Scientist: The target is the bacterial ribosome maturation factor RimM: MDSFNSKIAKIVGFKGLKGDIKLSLETDFDLICGIKSVMLTAPISALPAESINARVDRLYCEGRLVLLKLKGFADRTACEKLLGYTVYTEKEQLRALDEDEWWIDDLIGLTVYIRHPLKIFGKVSTVYGDSNMTLAVCDKAGKEYLVPFVKALVPVVNIAEGRIEIENIPGLLDESVDDSVDESGDDSEEDQE

The starting minibinder is: QEEEEERPRNVFRFRFRKGNRVEEFELRFLKDGSISEEALREFLRVFRNAKPEKEADRMRAVNPYGLSREEREKLRARYQ

Modelled complex:
């Protein structure tokens, strides 16, 4: 079984003549900066499918560019067939997460509870965002609610138990728009006294 | 004239589509990580009907509770 299952980038170009490969990342650089080896897989349109194992010589940033040098691919000519290839690595080579970090993939599918009292609400269907993340939570009927993924609203994440807990705040996991307080002065009576 | 101290930002920024424009709204946390009731209520009025711009990449990690590891390391190195 191939352990190179973590998709991290796509090869989108080259820089210079000495085998520097431009990457478009599927993740954050700080998660992959320490990888030692990769598997390169040809696009699906390139049949038969081809996979190449390679050792990383250097993975680095230069301005906005993310550049990869592979041992055994010392010049641009050696690299040119790799255009469009997808880069995989082993999950074990990725940076270990801090205790207050979670993989986006691990959040999708968690059972959602509302707190106080703790009750099952639904499941995390997906996550939106680029820098700040928003949970998409679907209730049992399939209606989607958006929850900012922040400690004040999501105080508990328990991957091992497959659950997440969200604060019970009016308007967050319901459609309650409390406009009953807008009706003031509806029956003011000021006569003859 | 006055040198402002660099400080961690405790904000949640939400980008959403309104017509043909992408707009951004912020939810600010207090220093203890809590959110004032007024700020949250105002945020939810906008946020509830927003349409998020894109799904997050599954191979990314998120730290919703504070600075990223990189930001913490950069800040620590500056004051060593």

All structures and binding outcomes here are computed predictions, not assay measurements.

Does the A61M/N63L/P64V variant bind RimM more tightly than the starting design does?

Colleague: No, it is predicted to bind less tightly, so the start remains the current lead. Binder M61 keeps target L31 and L97 but trades W103 for E101, while L63 loses target D100. Binder V64 adds target V150 and K151, which apparently does not compensate.

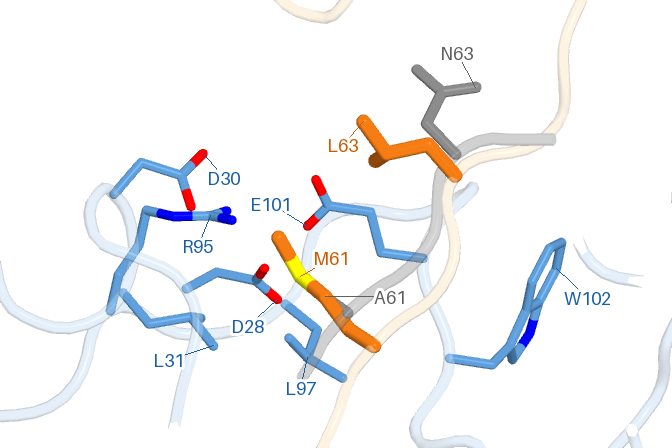
A61M and N63L near target L31, L97 and E101, with old side chains gray, new ones orange and target residues blue. The close-ups each come from a single predicted structure, whose polar contacts are dashed; some don't hold up in repeat predictions, and the text doesn't count them.

Scientist: Is R13N/M59L/V62W harmful or helpful to the complex?

Colleague: Harmful, by prediction. Binder N13 loses the backbone hydrogen bond to target N132, although L59 adds packing against target L94 and W103. Binder W62 keeps its backbone bond to target W102 but exchanges I104 for S131, so this site may suit a smaller side chain.

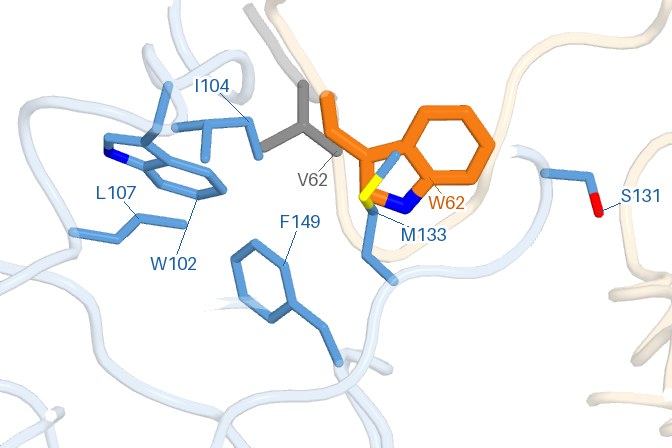
V62W among target W102, I104, S131, M133 and F149.

Scientist: How should I35H/D57E/P64G rank against the current lead in binding?

Colleague: Far below it in the predictions, and the pose shifts. Binder G64 only grazes target W102 and F149, where proline packs, and H35 moves from target A152 to I169 and P170. Binder E57 has no stable partner, and K54 loses its backbone bond to target G129. Glycine may loosen the loop, but its effect is not isolated.

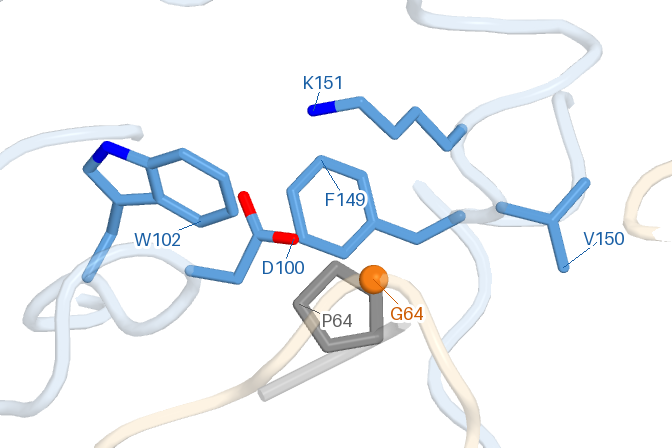
P64G beside target W102, F149 and V150.

Scientist: Does M59R/P64L/Y65S compromise binding?

Colleague: No, predicted binding roughly matches the current lead, which stays. Binder S65 gives up tyrosine's packing and its hydrogen bond to the target V154 backbone. Binder L64, however, reaches target V150 and K151, perhaps covering for the missing ring. Binder R59 lies against target K7 instead of S6.

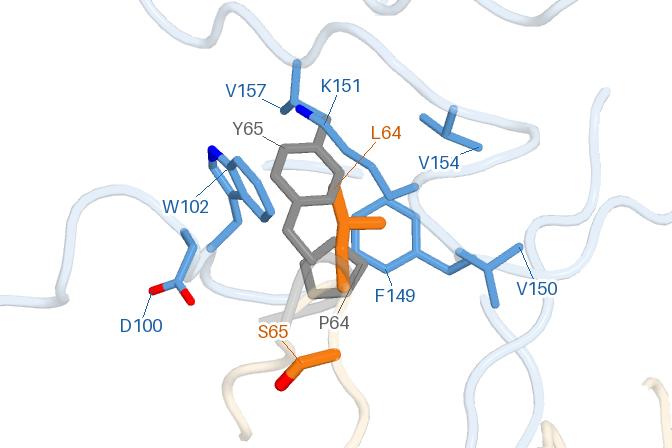
P64L and Y65S with target W102, V150, K151 and V154.

Scientist: What happens to binding when the binder carries L40I/R60N/A61E?

Colleague: It is expected to deteriorate sharply, and no reliable bound arrangement emerges. In the current lead, L40 touches target I169, R60 forms salt bridges with target D28 and D130, and A61 sits against target L31, L97 and W103. Removing those bridges while putting a charge in a hydrophobic patch is a plausible cause.

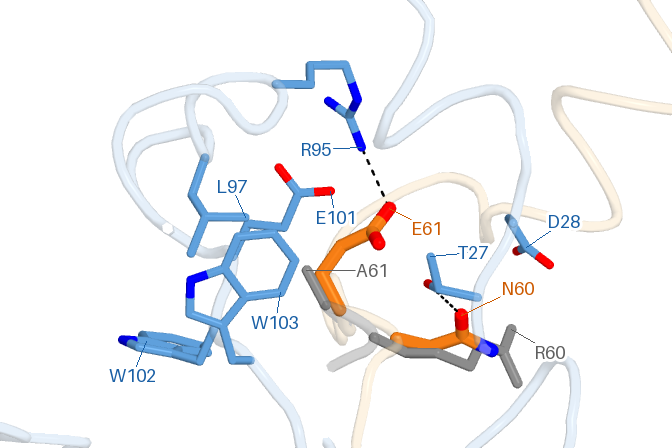
R60N and A61E near target D28, L97 and W103.

Scientist: Does F12Q/R48D/P52I bind more tightly than the current lead?

Colleague: No, far less tightly by prediction, and its placement is too uncertain to read contacts from. Before mutation, binder F12, on the first strand, rests on target N132, M133, P148 and V150, and P52 on target Y128 and L146, while R48 hardly engages. Polar glutamine may be a poor substitute on that largely nonpolar surface.

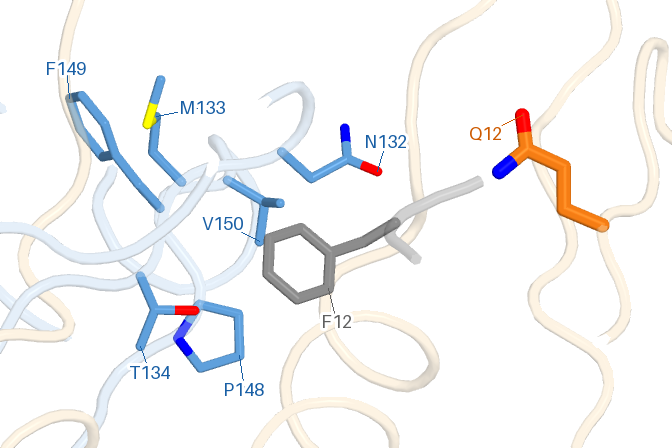
F12Q, laid onto the earlier design's pose, near target M133, P148 and V150.

Scientist: Is F47M/A61P/P64W harmful or helpful?

Colleague: Helpful, the predictions say, and it becomes the current lead. In the binder's loop, W64 keeps target W102 and F149, adds D100, V150 and K151, and hydrogen-bonds to the V154 backbone. Tryptophan offers both a broad face and a hydrogen-bond donor, which may explain the gain. Binder P61 keeps alanine's partners and may stiffen the loop, while M47, on the first helix, retains only target L146. No mutation can be credited alone.

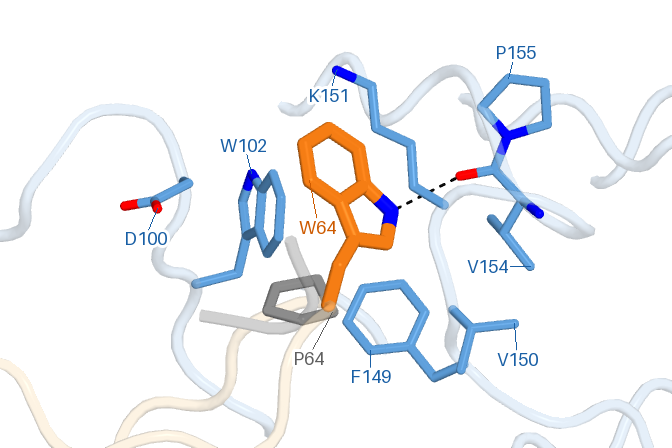
P64W with target D100, W102, F149, K151 and V154.

Scientist: Where should E38Q/R60Q/V62F rank against this new lead?

Colleague: Below it in predicted binding. Binder Q60 loses the salt bridge to target D28, again suggesting that a positive charge belongs there. Binder F62 gains target L107 and keeps its backbone bond to W102, but no longer packs against that residue. Binder position 38 has no lasting contact either way.

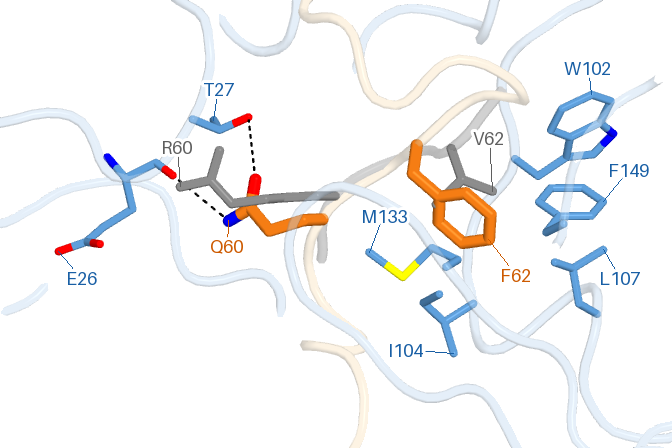
V62F and R60Q near target T27, W102, I104 and L107.

Scientist: Does E42K/M47F/R69E compromise binding relative to the current lead?

Colleague: Yes, it is predicted to. Binder F47 regains target T134, V147 and P148, and position 42 still has no stable contact. On the second helix, however, E69 loses arginine's salt bridge to target D98 and its packing against R95. Reversing the charge near an aspartate may outweigh the recovered packing.

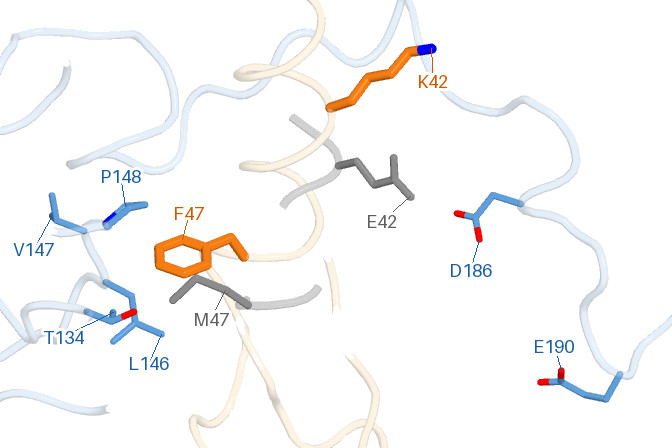
M47F and E42K with target T134, L146, P148, D186 and E190.

Scientist: What happens to binding with F29I/M47F/R69F?

Colleague: It probably deteriorates, going by the predictions. Binder F47 recovers the same contacts, but I29 only brushes target V150, where phenylalanine packs, and F69 loses target R95 and D98. The salt bridge at binder position 69 is missing in both this step and the previous one, so we cannot conclude that F47 itself hurts.

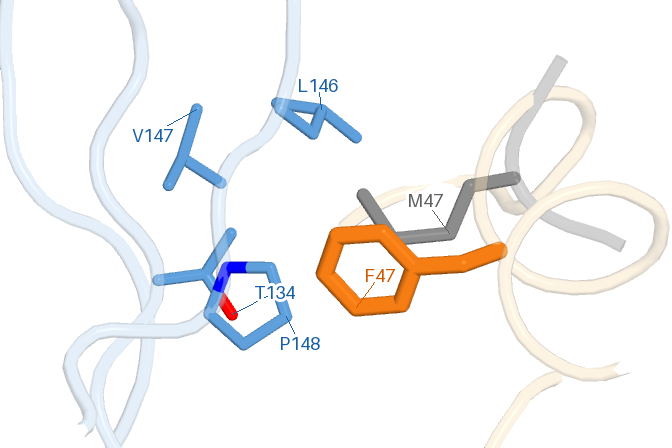
M47F beside target T134, L146, V147 and P148.

Scientist: Does F43I/P52S/D57R bind more tightly than the current lead?

Colleague: No, it is modelled as binding far less tightly, with no dependable pose. In the current lead, F43 lies on target P148 and P52 on target Y128 and L146, while D57 only skims target E26. Losing the aromatic and proline packing could be responsible, but there are no trustworthy new contacts to confirm it.

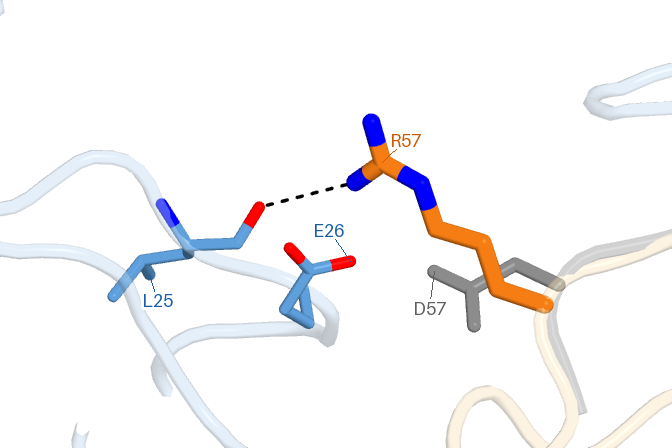
D57R near target L25 and E26.

Scientist: Would F12L/G33E/W64V harm or help the complex?

Colleague: It is predicted to harm it. Binder L12 keeps target N132 but loses M133, P148 and V150. Binder V64 gives up target D100 and the bond to V154, though it gains a backbone bond to K151. Binder position 33 stays at the fringe of target A152. The smaller side chains seem to cover this surface less well than the rings.

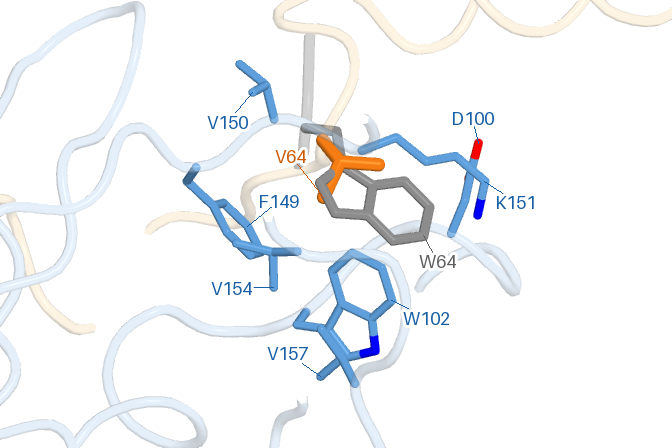
W64V with target D100, W102, K151 and V154.

Scientist: How should L44S/E55L/R69Q rank against the current lead?

Colleague: Below it in computed binding. Each mutation weakens a contact: binder S44 with target G171 and L172, binder L55 with target Y128, and binder Q69 with target R95 and D98. Serine is probably too small and polar to replace leucine, and neutral glutamine cannot form a salt bridge.

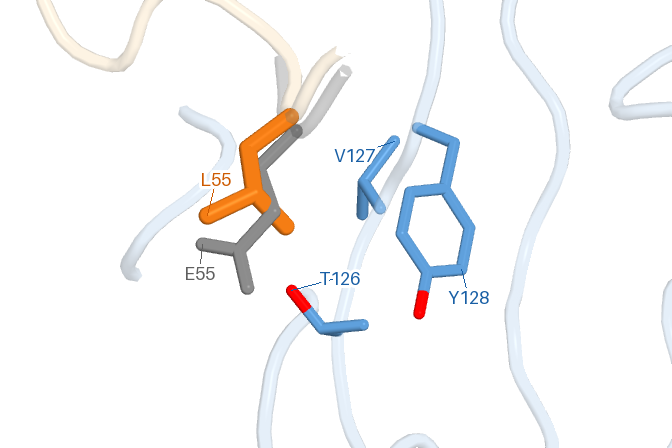
E55L beside target T126, V127 and Y128.

Scientist: Does L44V/K54R/R69Y compromise binding?

Colleague: Yes, in the predictions it does. The shorter binder V44 loses target L172 and scarcely reaches G171. Binder R54 keeps the backbone bond to target G129 but loses D130. Binder Y69 lies against target D30 and R95 without bridging to D98, so packing may be no substitute for charge there.

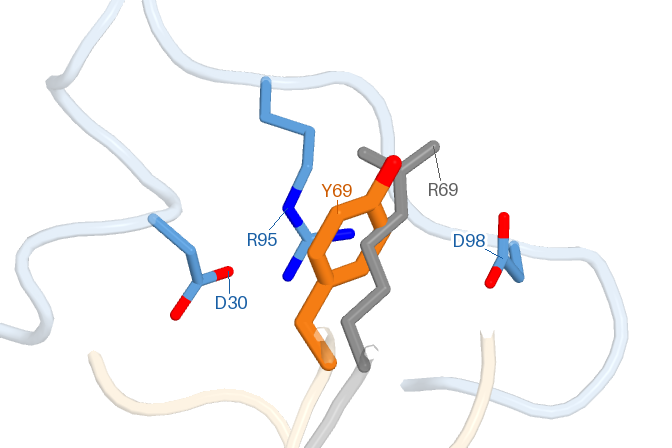
R69Y with target D30, R95 and D98.

Scientist: What happens to binding when the binder carries D57N/M59R/Y65T?

Colleague: It is predicted to improve, and this becomes the current lead. Binder N57 hydrogen-bonds to the target E26 backbone, and shedding aspartate's charge may ease that approach. Binder R59 trades target S6 for K7 and E26, despite sharing K7's charge. Binder T65 makes a backbone hydrogen bond to target N132, whereas Y65 has little contact once W64 is present. M59R also appears in a neutral step, so its own contribution is unclear.

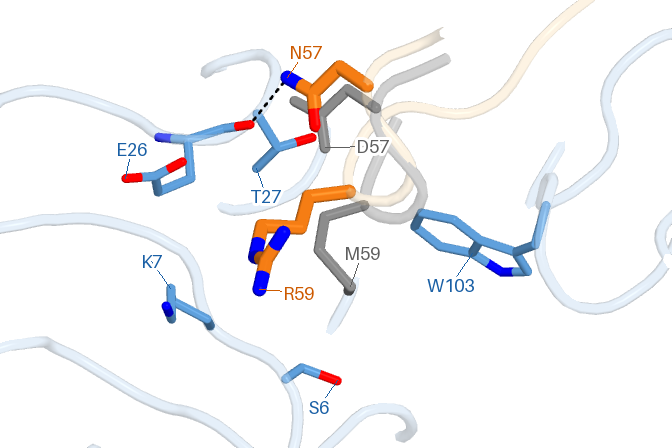
M59R and D57N near target S6, K7, E26 and T27.

Scientist: Does F12L/E53V/E55P bind more tightly than that lead?

Colleague: No, much less tightly by prediction, so the current lead stands. Binder L12 again loses target M133 and P148. Binder P55 still touches target Y128, and position 53 stays unengaged. Losing the ring is a likely contributor, though the contacts do not fully explain so large a drop.

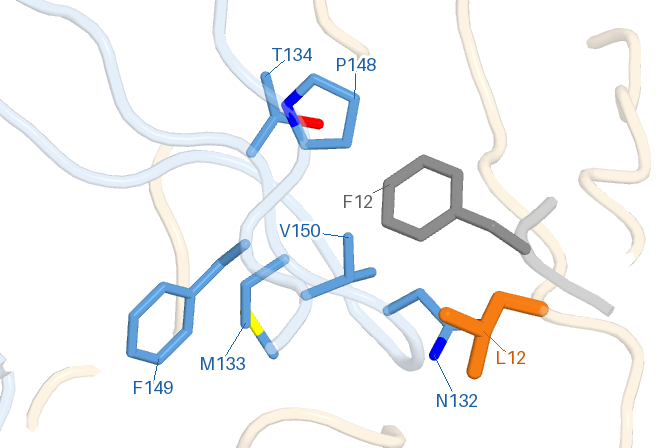
F12L among target N132, M133, P148 and V150.

Scientist: Which design is best overall?

Colleague: The one carrying F47M/A61P/P64W and D57N/M59R/Y65T, which is predicted to bind far better than the start and has a confidently modelled interface: QEEEEERPRNVFRFRFRKGNRVEEFELRFLKDGSISEEALREFLRVMRNAKPEKEANRRRPVNWTGLSREEREKLRARYQ

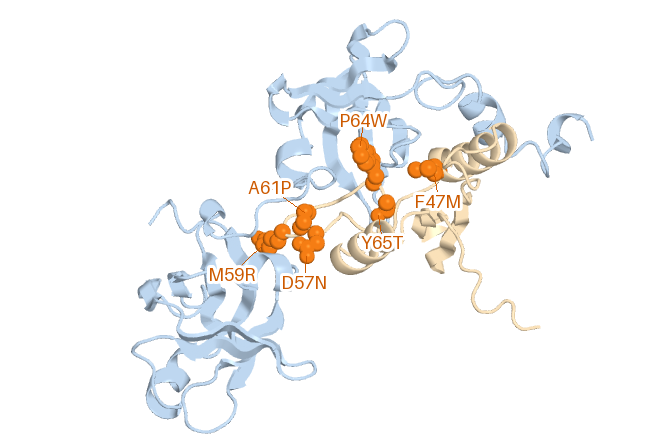
The whole final complex, with the target pale blue, the binder pale orange and side chains that differ from the start as orange spheres.

Scientist: What does this target want from a binder?

Colleague: Since the mutations come in groups, preferences at single positions are inferences. The predictions favor a binder loop whose backbone pairs with the target's: binder K54 with G129, A56 with V127 and V62 with W102. Along that loop, they favor a compact nonpolar residue at 61 against target L31, L97 and W103, valine at 62, and tryptophan at 64 across target W102 and F149 to K151. Neutral polar residues suit binder 57 and, alongside W64, 65.

Elsewhere, they favor hydrophobic cover, with binder F12, F29 and F43 around target P148 and V150, L44 against target G171 and L172, and P52 on target Y128 and L146. They also favor arginines at binder 60 and 69, paired with target D28 and D98.

The predictions argue against shrinking those hydrophobic side chains or removing either arginine's charge, and against glutamate at binder 61, an aromatic ring at 62 or glycine at 64.